# Reading a minibinder's interface with a RelE/ParE toxin

The target, a type II toxin-antitoxin system RelE/ParE family toxin from Pseudomonadota: MKKITYKKAALKYIYKMPANWRKRVFEKIEQYAKDPDSLSANVIRMTGEPYYRLRVGDYRIVFDENNTIIEIVRVDARGRVYN

The starting design, a 76-residue minibinder: MSDAELFQIAVKTLYPYLNNVDDDDNEEVQELIQLLVKALRADDNGNLDSDKARKLTKKMMKLLKKMKEEEEEEEQ

The site is a largely helical face of the toxin, where Leu11, Tyr15, Phe26 and the strand residue Tyr6 offer hydrophobic surface. Around them lie the target's Lys7, Lys8, Lys12, Arg22, Lys23 and Glu30. The binder covers this face with two helices and their connecting loop.

All structures and outcomes here are computed predictions, with no assay behind them. Each mutant is made from, and compared with, the leading design at that moment, called the incumbent. Mutations always refer to the binder.

## The two helices and their connecting loop

With Leu14 to Ile in helix 1 and Ala42 to Asn in helix 2, the predicted interface is much less stable. Neither position holds a steady target contact, before or after. Yet binder Leu18 loses target Lys8 and Leu11, and binder Val37 also loses that leucine. An indirect disturbance of the helices is plausible, since both new residues favor helix less than the old ones.

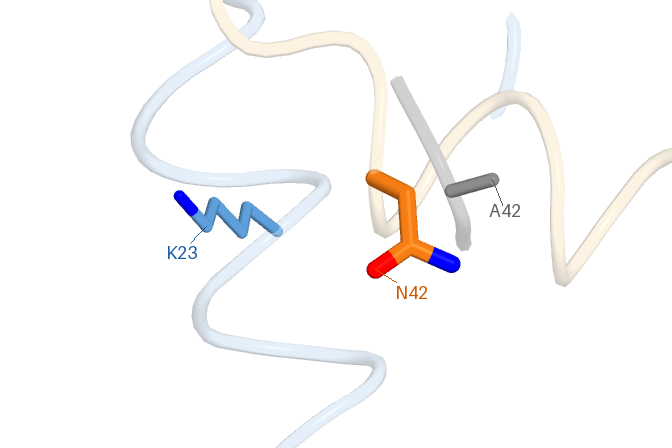
Ala42 to Asn beside target Lys23, with the old side chain gray, the new one orange and target residues blue, as in every close-up. Each close-up shows one of several predicted models, with close polar atoms joined by dashes; some don't hold up in repeat predictions, and the text doesn't count them.

Asn19 to Glu with Asp24 to Gln is predicted to weaken binding. At the end of helix 1, position 19 trades its hydrogen bond to target Lys12 for a backbone bond to target Lys8. In the loop, neutral Gln24 cannot keep the aspartate's salt bridge to target Lys7. Binder Ile33 also slips off target Lys8.

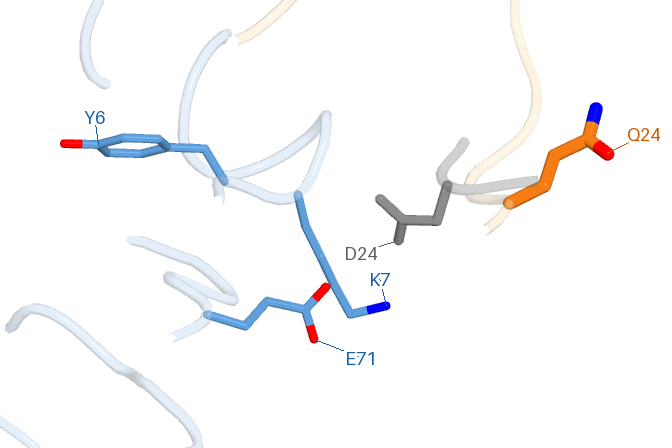
Asp24 to Gln, with target Tyr6, Lys7 and Glu71.

The mutant carrying Leu36 to Phe and Arg41 to Ala should bind far less tightly than the incumbent. Phe36 keeps target Leu11 and additionally reaches target Tyr15. Ala41 still touches target Phe26, but the salt bridge to target Glu30 is gone, and binder Leu18 and Ile33 both leave target Lys8. The lost charge pair or the bulkier ring could be responsible.

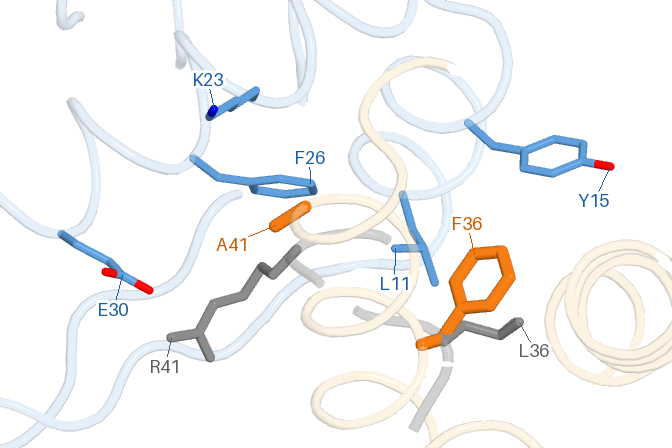
Arg41 to Ala and Leu36 to Phe, with target Leu11, Tyr15, Lys23, Phe26 and Glu30.

For Asp24 to Asn plus Leu36 to Glu, predicted binding is much looser. The complex cannot be placed reliably, so there are no new contacts to read. Chemically, the pair removes the charge facing target Lys7 and introduces one where leucine meets target Leu11, a surface unlikely to compensate a buried carboxylate.

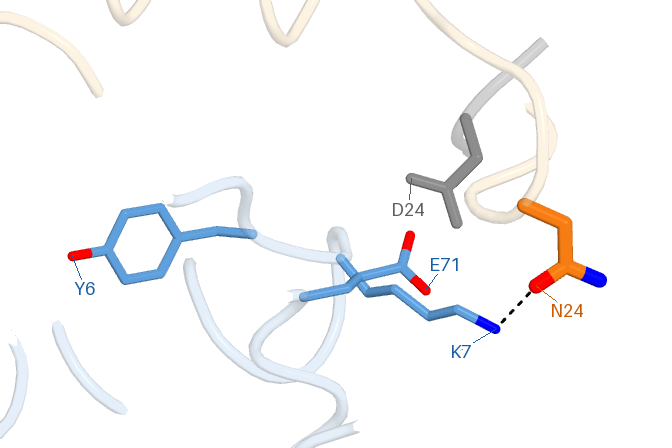
Asp24 to Asn, with target Tyr6, Lys7 and Glu71.

Modelled engagement of the target falls sharply with Tyr15 to Arg and Asp43 to Phe. The binder's Tyr15 lies against the target's Lys12 and Tyr15, whereas arginine retains only the tyrosine. A positive side chain probably suits this lysine-rich surface less than an aromatic ring. Position 43, in helix 2, makes no lasting target contact in either form.

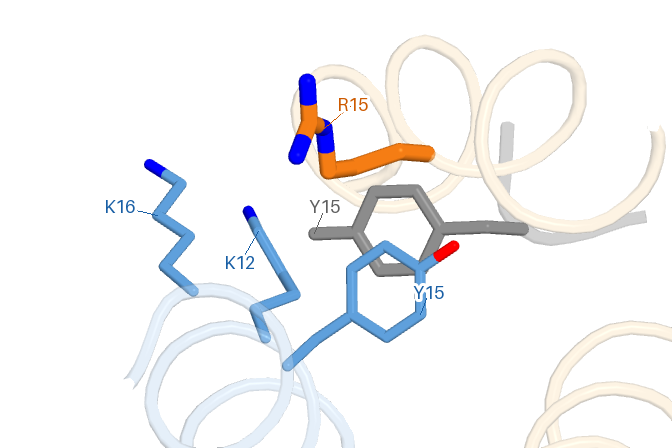
Binder Tyr15 to Arg, with target Lys12, Tyr15 and Lys16.

After Asp22 to Asn and Ile33 to Glu, the interface is expected to be far less stable. Loop position 22 only grazes target Lys8 either way. Ile33 spans target Tyr6, Lys8 and Leu11, but glutamate keeps just the leucine, and binder Leu18 and Leu36 lose contacts too. New salt bridges from binder Asp24 to target Lys8 and binder Asp44 to target Lys23 apparently cannot repay the lost packing.

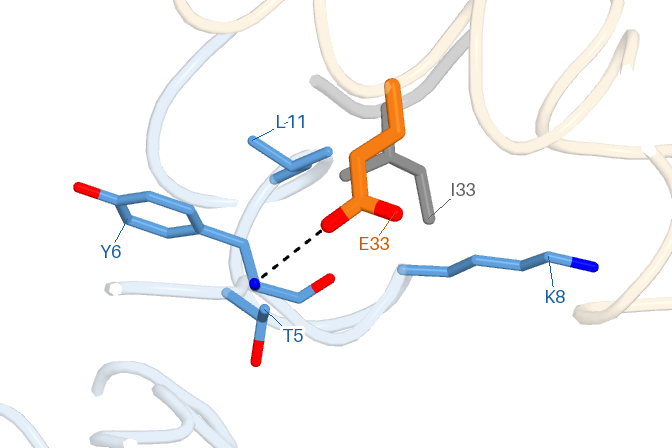
Ile33 to Glu, with target Thr5, Tyr6, Lys8 and Leu11.

## The rim near target Tyr15 and Lys23

Val11 to Leu with Asn47 to Glu is predicted to strengthen binding, and this mutant becomes the incumbent. From helix 1, valine only brushes target Tyr15, while the longer leucine settles against it. That is a plausible source of the gain, although loop residue 47, which has no steady target contact, may contribute indirectly. The gain comes despite binder Asp25 approaching the like-charged target Glu71.

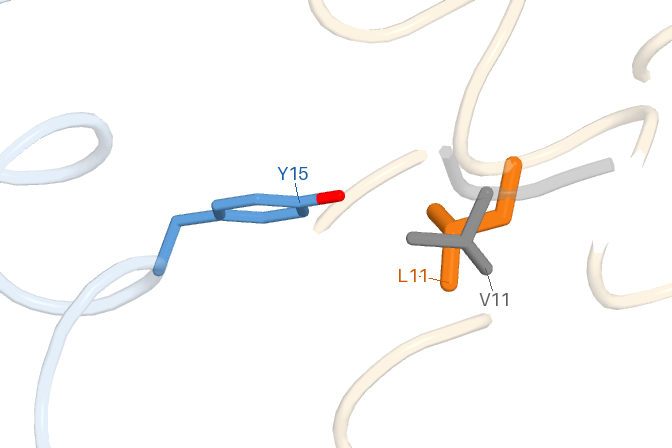
Val11 to Leu, with target Tyr15.

Combining Ala42 to Asn and Asn45 to Ala should give weaker binding than the incumbent. Position 42 still has no partner on the target, and position 45, also in helix 2, loses a faint touch on target Lys23. Binder Asp23 takes over target Lys8 from Asp24, which also leaves target Lys7, while binder Asp44 reaches target Arg22. These shifts offer no clear explanation.

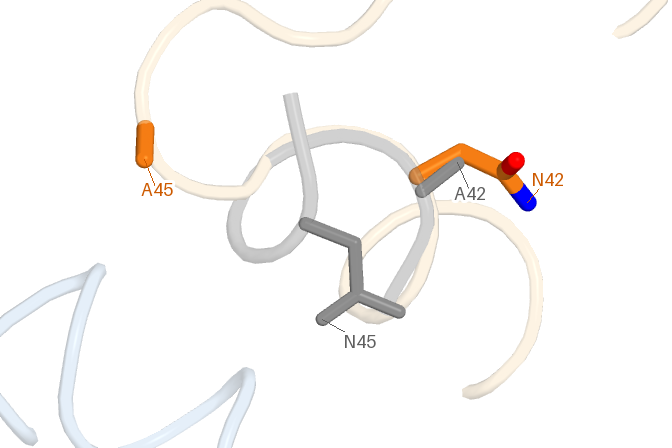
Asn45 to Ala and Ala42 to Asn, with the old binder overlaid on the new pose and no target residue near enough to draw.

## The patches around target Glu30 and Lys12

With Lys38 to Phe and Arg41 to Tyr, the binder is predicted to hold the target more loosely. Position 38 stays clear of the interface. Tyr41 keeps target Phe26 but replaces the salt bridge to target Glu30 with a hydrogen bond, probably a weaker link. Binder Asn45 gains contact with target Lys23.

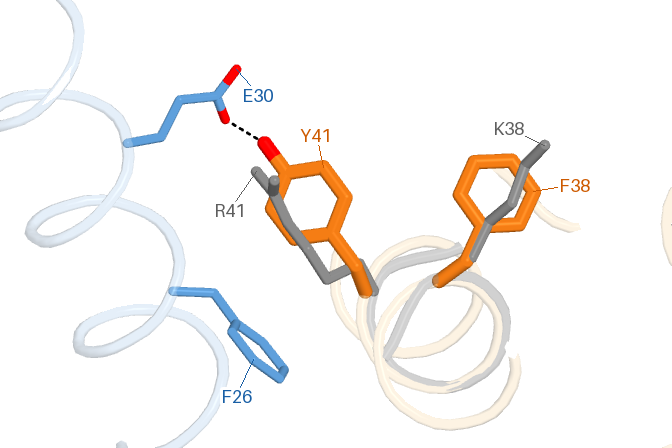
Arg41 to Tyr and Lys38 to Phe, with target Phe26 and Glu30.

Computed engagement drops steeply with Lys12 to Tyr and Arg41 to Thr, and no trustworthy arrangement of the complex emerges. Binder Lys12, in helix 1, only skims target Tyr15 in the incumbent. Threonine lacks the reach and charge that let Arg41 serve target Phe26 and Glu30 together, making it the likelier suspect.

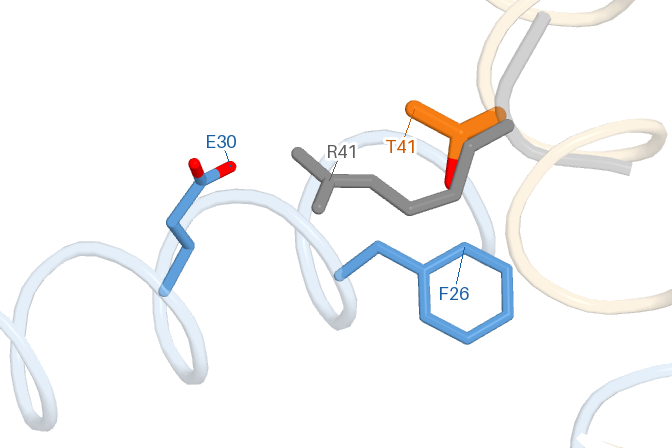
Arg41 to Thr, with target Phe26 and Glu30.

Asn19 to Arg and Leu40 to Gln leave the modelled interface much less stable. Arg19 rests against target Lys12 without the hydrogen bond, bringing like charges together. Leu40 nestles among target Tyr15, Arg22 and Phe26, whereas polar glutamine keeps only the arginine and abandons both rings. Either change could be costly.

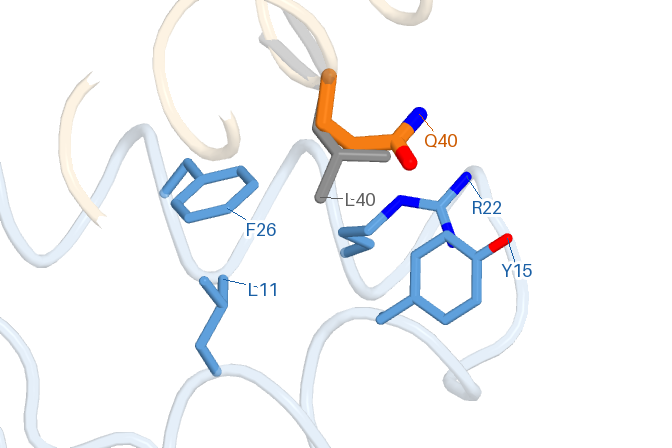
Leu40 to Gln, with target Leu11, Tyr15, Arg22 and Phe26.

Lys12 to Asn with Asn19 to Val is predicted to weaken binding greatly. Binder Asn12 gains a hydrogen bond to target Tyr15. Valine's side chain cannot hydrogen-bond to target Lys12, however, leaving position 19 with a backbone bond to target Lys8. Binder Val37 also loses target Leu11, and binder Asp44 loses target Lys23.

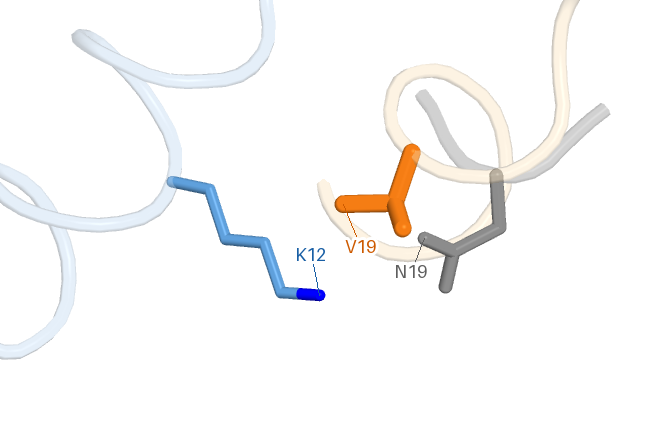
Asn19 to Val, with target Lys12.

## The hydrophobic center and its polar border

The mutant with Asp22 to His and Val37 to Ala should bind far less tightly. Val37 touches target Tyr6, Leu11 and Phe26, but alanine reaches only the tyrosine, probably leaving a cavity. His22 gives up a marginal contact with target Lys8, and binder Asp24 releases that lysine too, although binder Asp44 gains target Arg22.

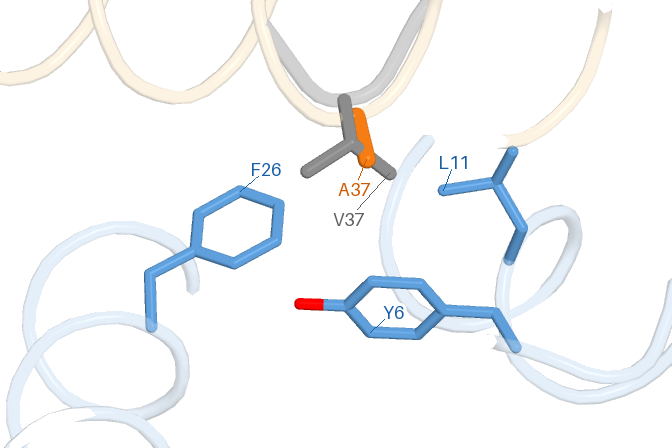
Val37 to Ala, with target Tyr6, Leu11 and Phe26.

For Leu18 to Ile plus Leu36 to Ile, predicted binding is tighter, and this mutant takes over as the incumbent. Both positions keep target Leu11, while position 18 shifts from target Lys8 to Lys12. Binder Asp22 gains a backbone hydrogen bond to target Lys8, and binder Gln30 bonds to the backbone of target Tyr6, though binder Val37 loses target Leu11. Changing the branching while keeping size and hydrophobicity may seat the binder better, but neither mutation can be credited alone.

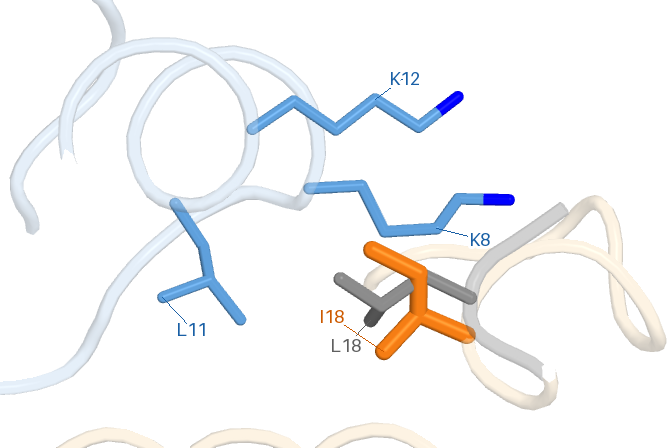
Leu18 to Ile, with target Lys8, Leu11 and Lys12.

Predicted engagement wanes with Lys12 to Arg and Arg41 to Tyr. Binder Arg12 grazes target Tyr15 just as the lysine does. Tyr41 again keeps target Phe26 and offers target Glu30 a hydrogen bond in place of a salt bridge, while binder Asn45 picks up target Lys23. The repetition points toward position 41.

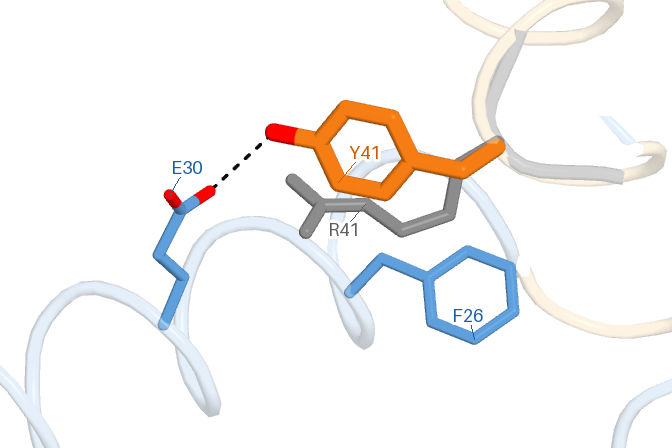
Arg41 to Tyr, with target Phe26 and Glu30.

The interface after Gln34 to Ala and Arg41 to Tyr is predicted to be less stable. Gln34 reaches from helix 2 to hydrogen-bond with the backbone of target Ile4, which alanine cannot do. Tyr41 makes the same exchange at target Glu30 as before. Binder Asp44 gains target Arg22, apparently without making up the difference.

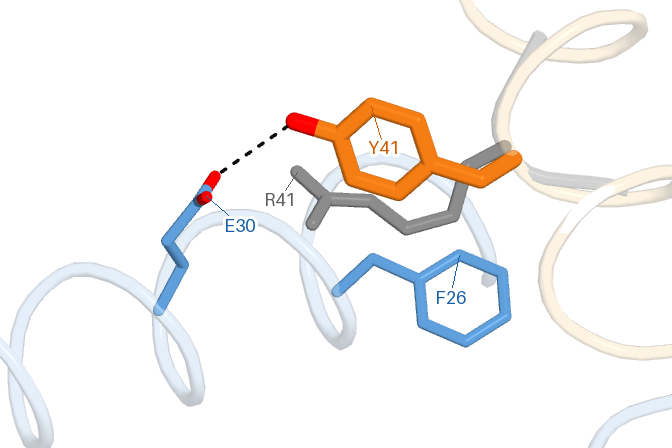
Arg41 to Tyr, shown beside target Phe26 and Glu30.

Leu11 to Lys with Asn19 to Leu is computed to weaken binding severely. In this incumbent, binder Leu11 touches target Tyr15 only lightly, as does its replacement. Leu19 leans on target Lys12 but cannot hydrogen-bond to it. Nearby contacts also dissolve: binder Ile18 leaves target Lys12, binder Asp22 leaves target Lys8, and binder Asp24 leaves target Lys7.

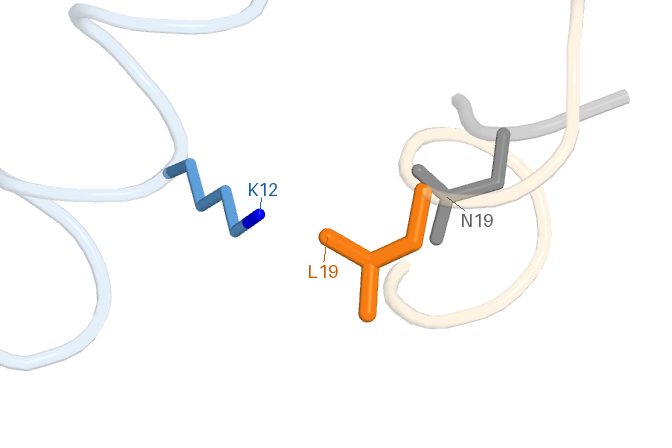
Asn19 to Leu, with target Lys12.

With Asn19 to Asp and Arg41 to Tyr, the binder should hold the target less tightly than the incumbent. Asp19 forms a salt bridge with target Lys12, and binder Asn45 gains target Lys23. Tyr41 keeps target Phe26 but now makes no bond to target Glu30. Since every Tyr41 mutant declines, the aspartate itself may be harmless.

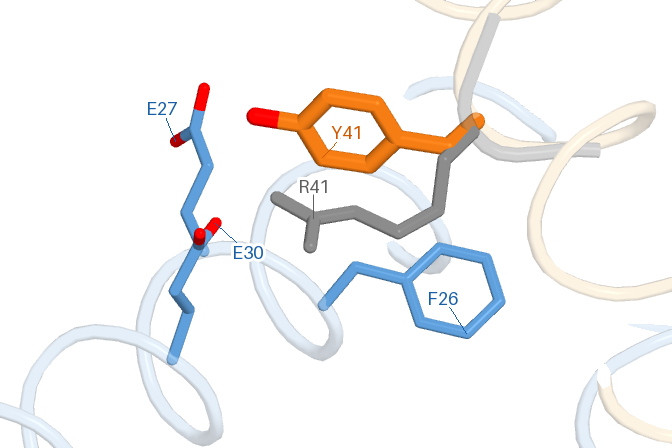
Arg41 to Tyr, with target Phe26, Glu27 and Glu30.

## The whole interface

The best design overall carries Val11 to Leu, Leu18 to Ile, Leu36 to Ile and Asn47 to Glu. It is predicted to bind better than the starting design, with a confidently modelled interface.

Its sequence: MSDAELFQIALKTLYPYINNVDDDDNEEVQELIQLIVKALRADDNGELDSDKARKLTKKMMKLLKKMKEEEEEEEQ

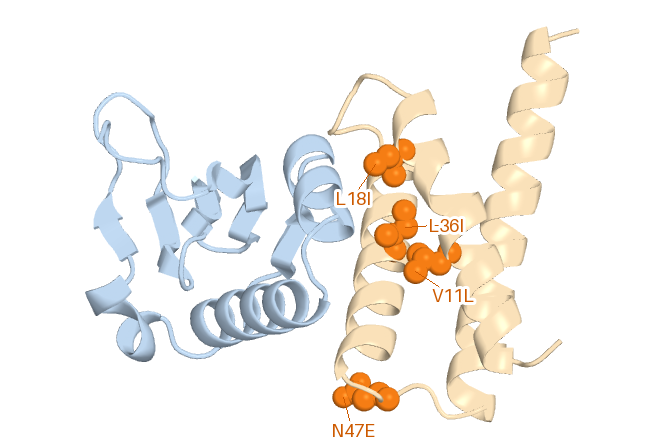
The final complex, with the target pale blue, the binder pale orange and side chains that differ from the start as orange spheres.

Because mutations come in pairs, preferences at single positions remain inferences. The predictions favor an aliphatic center: binder Ile18, Ile33 and Ile36 around target Leu11, with binder Val37 and Leu40 covering target Tyr6, Tyr15 and Phe26. Beside the target's Tyr15, they favor the binder's own Tyr15 and a leucine at position 11.

At the border, they favor binder Arg41, which combines contact with target Phe26 and a salt bridge to target Glu30. Binder position 19 suits a small hydrogen-bond acceptor, asparagine or possibly aspartate, facing target Lys12. Binder Asp24 complements target Lys7 and Lys8, binder Asp44 pairs with target Arg22, and binder Gln30 and Gln34 bond to the target's strand backbone.

The predictions disfavor charged or polar side chains at binder positions 33, 36 and 40, shrinking Val37, and replacing Arg41. They also disfavor arginine at 15 or 19, hydrophobic residues at 19, and neutralizing Asp24. Even positions without target contacts, such as 14 and 42, appear unsafe to change freely.